# Side-chain swaps in a minibinder against a DUF892 family protein

The target was a DUF892 family protein from the Terrabacteria group, possibly a single domain of it: MPITNAQEKFVHELADMYDAEHQFLEAMGRMREMASDESLRMMLEEHMQQTEEQIQNLEEVFAELGEEPKRQECMGAKGLIDEGARMMEEVSSPELRDSVIAGAATKAEHYEMVGYADLIDGAEMLKKRKALRLLEQNREQESSAARRLERIAPRLGRAAA

The starting design was an 84-residue minibinder: MKSFKSKKTGNTVFVFTRKGRRPLLYAFKSKLTKDGNIVVSFDPEDGKLFYIKNKKDVEEALDYLKENGFDEEIIEKVRKLLKF

The site lay on the target's helices, where methionines M31, M34, M48 and M88 sat among polar residues, including R30 and the acidic E52, E53, E59 and E60. The binder covered it with β-strands and their connecting loops.

All structures here were modeled, so every effect on binding is a prediction rather than a measurement. Each step was compared with the best design up to that point, the parent sequence.

## Step 1: F42Y/D46T

With F42Y/D46T in place, the binder was predicted to underperform the parent sequence by a wide margin. Loop residue F42 had rested against target R30, M31, A85 and M88, whereas tyrosine lost both methionines. T46, also in a loop, gained a hydrogen bond to target R30, but binder R22 lost its salt bridge to target E52. A hydroxyl may be unwelcome in that largely nonpolar patch, though the swaps were not separated.

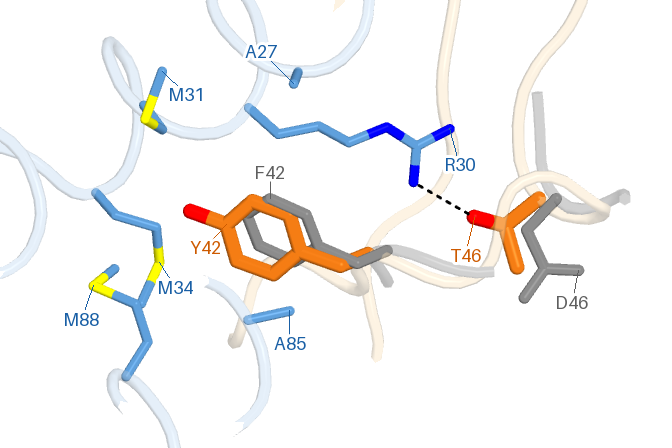
F42Y/D46T, with old side chains in gray, new ones in orange, and target residues including R30, M31, A85 and M88 in blue. Here and below, any dashes link polar atoms that lie close in one sampled model; a bond that most other predictions lack is treated as absent in the text.

## Step 2: F42W

The predicted effect of F42W on binding was favorable. Tryptophan kept all of phenylalanine's partners and also reached target A27 and I81. The larger, mostly nonpolar indole probably filled the patch more completely. W42 was carried forward.

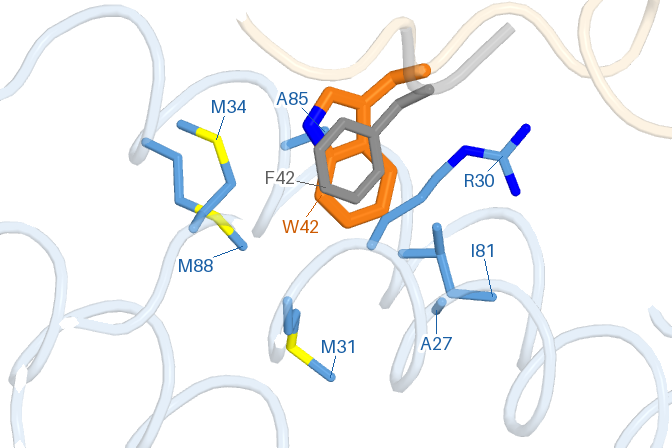
F42W with target A27, R30, M31, M34, I81, A85 and M88.

## Step 3: F16W/R21L/F28E

For F16W/R21L/F28E, predicted affinity fell sharply. Binder F16, on strand 2, had lain against target L25, M48, Q49 and E52. Loop residue R21 had engaged target Q56 and E60, and F28, on strand 3, had covered target G29, R30 and E33. The variant could not be placed reliably on the target, leaving no new contacts to interpret.

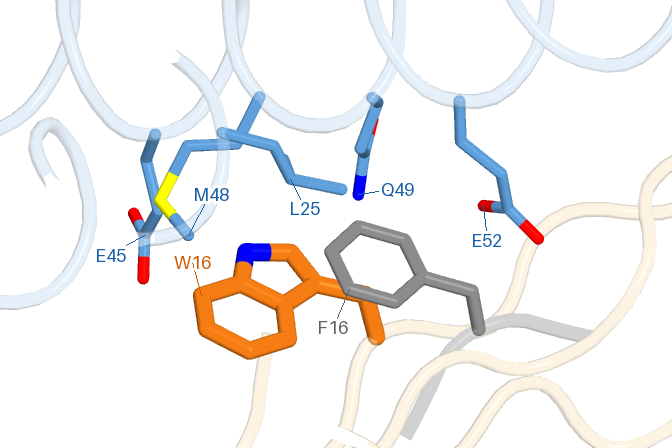
F16W with target L25, E45, M48, Q49 and E52.

## Step 4: R18L/Y51E

Carrying R18L/Y51E, the binder was expected to do worse than the parent sequence. In the loop, leucine touched target E52 as well as arginine's partner E53, but removed a positive charge beside both. On strand 6, Y51 had packed against and hydrogen-bonded to target H22; glutamate gave that up and sat close to target E59. Both swaps plausibly made for a poorer charge match.

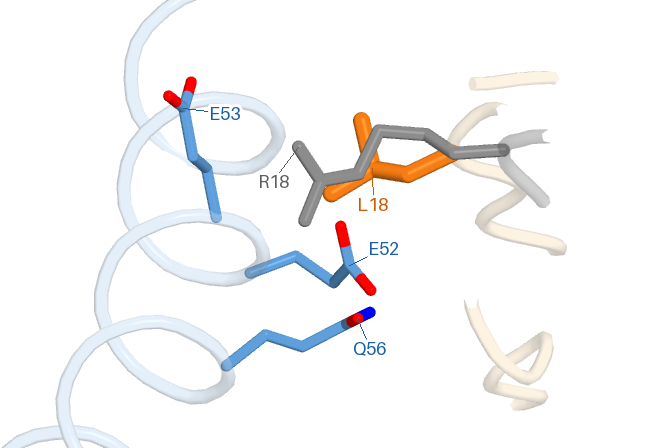
R18L with target E52, E53 and Q56.

## Step 5: R18K/V40P

The modeled effect of R18K/V40P was an improvement. Binder K18 formed a salt bridge with target E53, where the parent's arginine had only packed. On strand 5, proline kept valine's contacts with target R30 and M34. The salt bridge was the visible gain, but proline's rigidity could also have helped. Both swaps were kept.

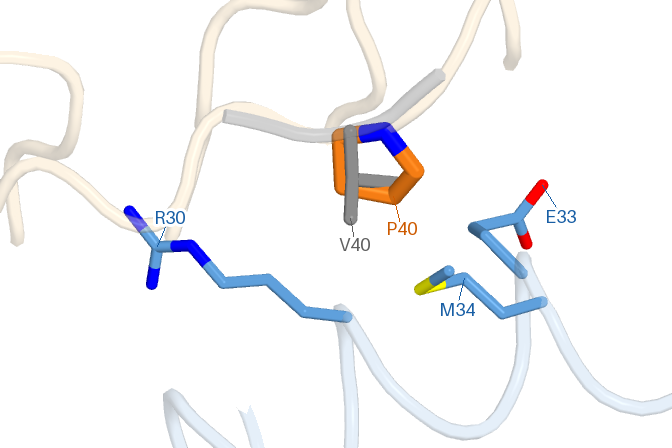
V40P with target R30, E33 and M34.

## Step 6: M1Y/S3A/F28S

M1Y/S3A/F28S sent predicted affinity far down. Binder Y1 retained methionine's contacts and added a hydrogen bond to target R32, which position 3, on strand 1, only brushed before and after. S28 lost the ring's contacts with target G29 and E33 and scarcely reached R30. Binder T12, Y26 and W42 also lost contacts. I suspect the missing ring, although three swaps shared this result.

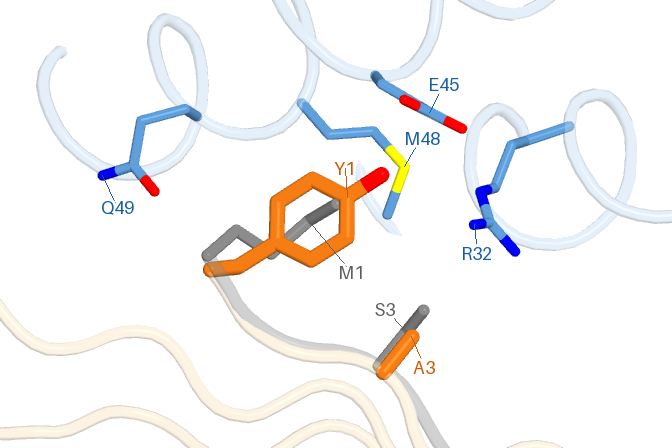
M1Y/S3A with target R32, E45, M48 and Q49.

## Step 7: Y26F/K66R

With Y26F/K66R, the binder was predicted to roughly match the parent sequence. On strand 3, phenylalanine still lay against target E26 but lacked tyrosine's hydrogen bonds to that residue's backbone and to target R30. Binder position 66, on helix 1, made no lasting target contact with either side chain. The parent stood.

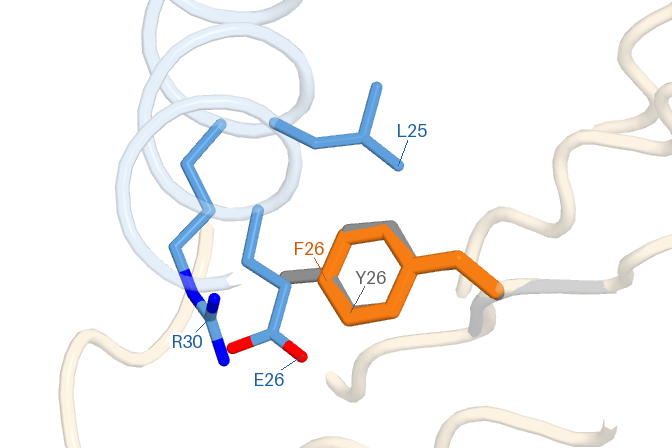
Y26F with target L25, E26 and R30.

## Step 8: L49A

The computed effect of L49A on binding was detrimental. Leucine, on strand 6, had only grazed target H22 and E26, and alanine grazed E26 alone. Such light contacts hardly explain the loss; leucine may also have supported neighboring binder side chains.

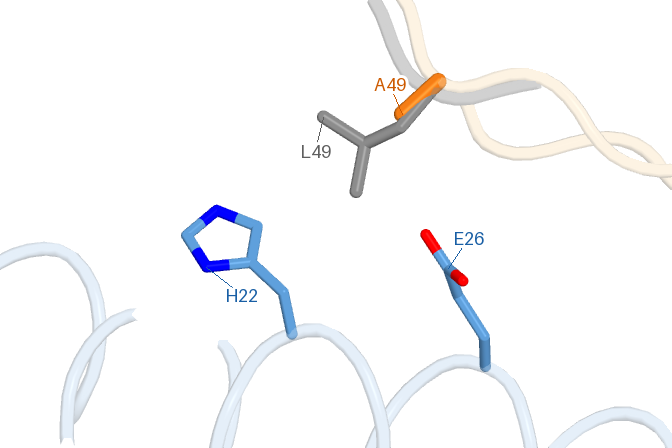
L49A with target H22 and E26.

## Step 9: G47S

After G47S, predicted affinity stayed about level. Serine, on strand 6, made a hydrogen bond to target R30, which glycine had hardly reached, while binder K31 lost its salt bridge to target E89. These changes may have canceled, or both been minor. The swap was not kept.

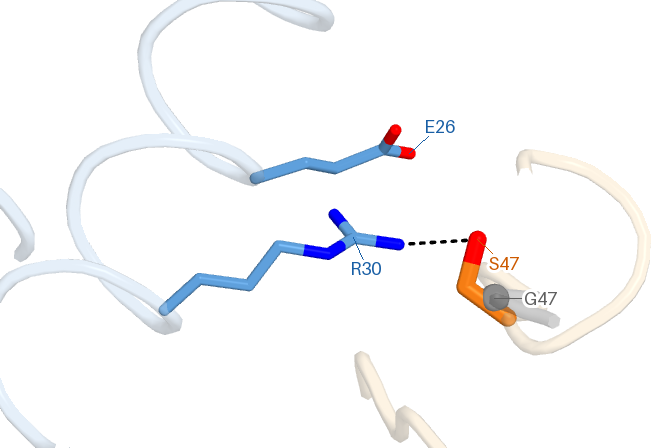
G47S with target E26 and R30.

## Step 10: F16W/K31E/D46E

The binder bearing F16W/K31E/D46E was expected to perform much like the parent sequence. W16 kept phenylalanine's partners and added a hydrogen bond to the backbone of target M48. On strand 4, E31 gave up the bridge to target E89, while position 46 remained marginal to target R30. The parent stood, but tryptophan's fit here shifted suspicion for step 3 toward R21L or F28E.

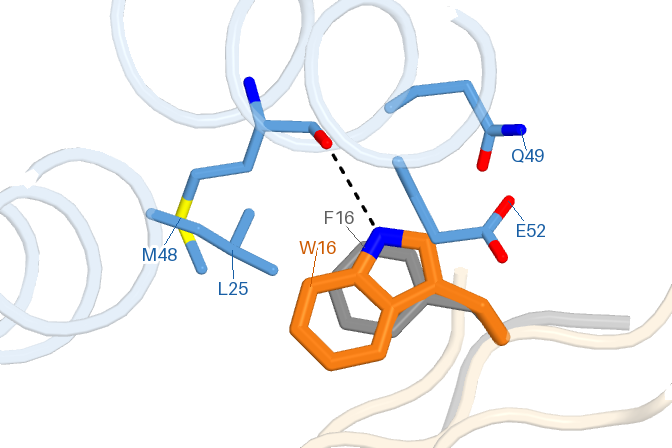
F16W with target L25, M48, Q49 and E52.

## Step 11: Y26F

The predicted effect of Y26F alone was neutral. The ring again stayed on target E26 while both hydrogen bonds disappeared. The hydroxyl thus appeared dispensable, perhaps because its bonds merely repaid the cost of displacing water. The parent retained tyrosine.

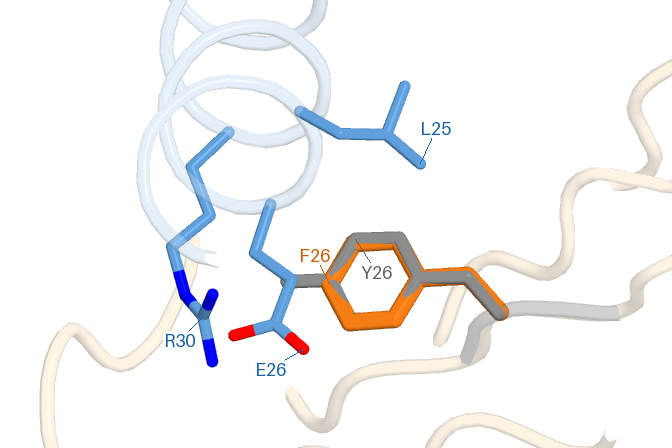
Y26F with target L25, E26 and R30.

## Step 12: R21M/K31M/Y51H

With R21M/K31M/Y51H, computed affinity dropped steeply. The binder adopted a different pose: position 21 left target Q56 and E60 for E73 and M75, position 31 left target E89 and just skimmed E150, and position 51 moved from target H22 to E13. Removing two positive charges may have loosened the original placement, but no single swap could be blamed.

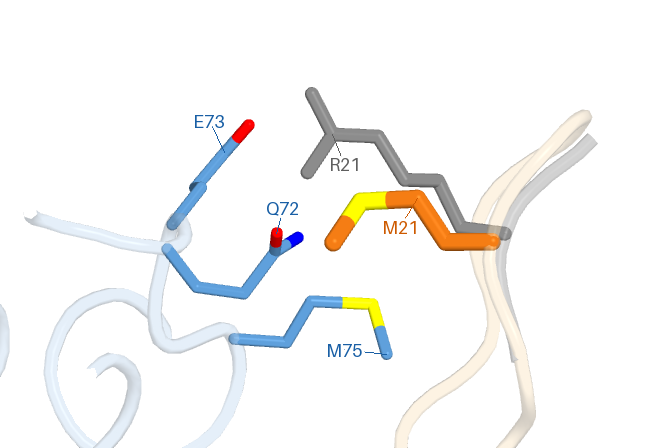
R21M with target Q72, E73 and M75, the old binder laid onto the new pose.

## Step 13: Y26F/N37K/Y51K

With Y26F/N37K/Y51K in place, the binder was predicted to outperform the parent sequence. K51 preserved tyrosine's packing and hydrogen bond with target H22, and added a hydrogen bond to target Y18 and a salt bridge to target E59. F26 again kept only its packing, and position 37, on strand 5, had no stable target contact before or after.

Y51K was the likeliest contributor, consistent with glutamate's poor showing there, although K37's extra charge could have mattered. All three swaps were carried forward.

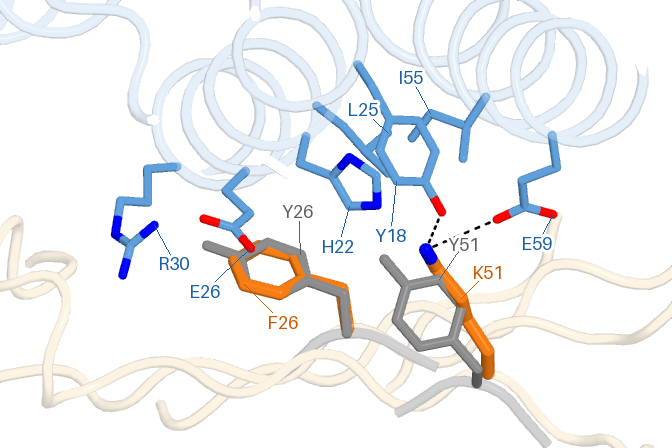
Y51K and Y26F with target Y18, H22, E26, R30 and E59.

## Step 14: F28Y/P40E/S41T

The modeled effect of F28Y/P40E/S41T was strongly detrimental. Y28 kept target R30 but lost G29 and E33, and E40 traded proline's packing for a glancing contact with target M34. Loop residue T41 preserved the backbone hydrogen bond to target R30. The pose shifted, and binder W42 lost target A27, M34 and I81. Added polarity at 28 or 40 may have unseated this region.

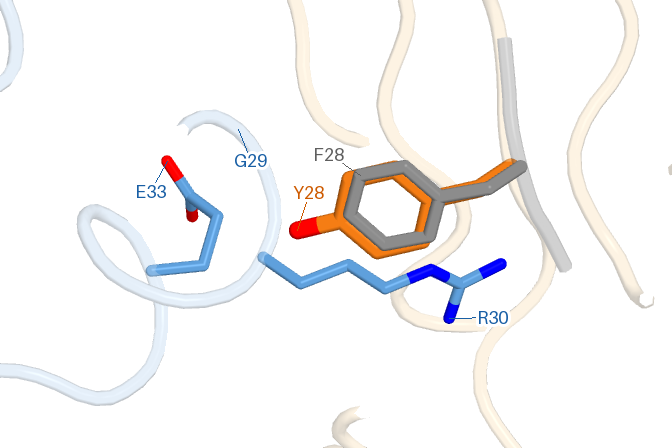
F28Y with target G29, R30 and E33.

## Step 15: D46E

D46E left predicted affinity essentially unchanged. Both acids made only a slight approach to target R30, so the extra methylene apparently offered nothing. The parent stood.

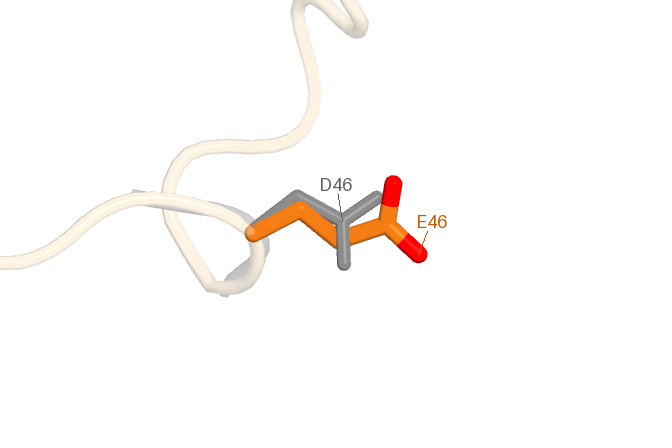
D46E, with no target residue close enough to be drawn.

## What the predictions favor

The best design came from step 13 and carried R18K/Y26F/N37K/V40P/F42W/Y51K. It was predicted to bind far better than the start, with a confidently modeled interface.

Its sequence was: MKSFKSKKTGNTVFVFTKKGRRPLLFAFKSKLTKDGKIVPSWDPEDGKLFKIKNKKDVEEALDYLKENGFDEEIIEKVRKLLKF

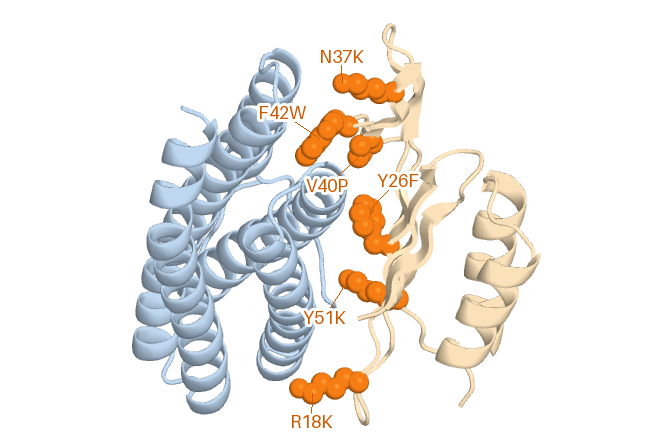
The final complex, with the target pale blue, the binder pale orange and side chains that differ from the start as orange spheres.

The predictions favor an aromatic center with positive charges at its edge. On the binder, they favor tryptophan at 42, in the target patch around M31, I81 and M88, and leucine over alanine at 49. Phenylalanine at 28 looks worth keeping over target G29, R30 and E33: every replacement accompanied a large loss, though none was tested alone. Position 16 accommodated phenylalanine or tryptophan, 26 phenylalanine or tyrosine, and 40 valine or proline.

Along the target's acidic stretch from E52 to E60, the models favor lysines at binder positions 18 and 51, alongside the original R21 and R22. They argue against stripping those charges, placing an acid near target E59, or adding polarity at 28 and 40 or a tyrosine at 42, with the caveat that these swaps came in combinations. Extra hydrogen bonds to target R30 brought no predicted gain.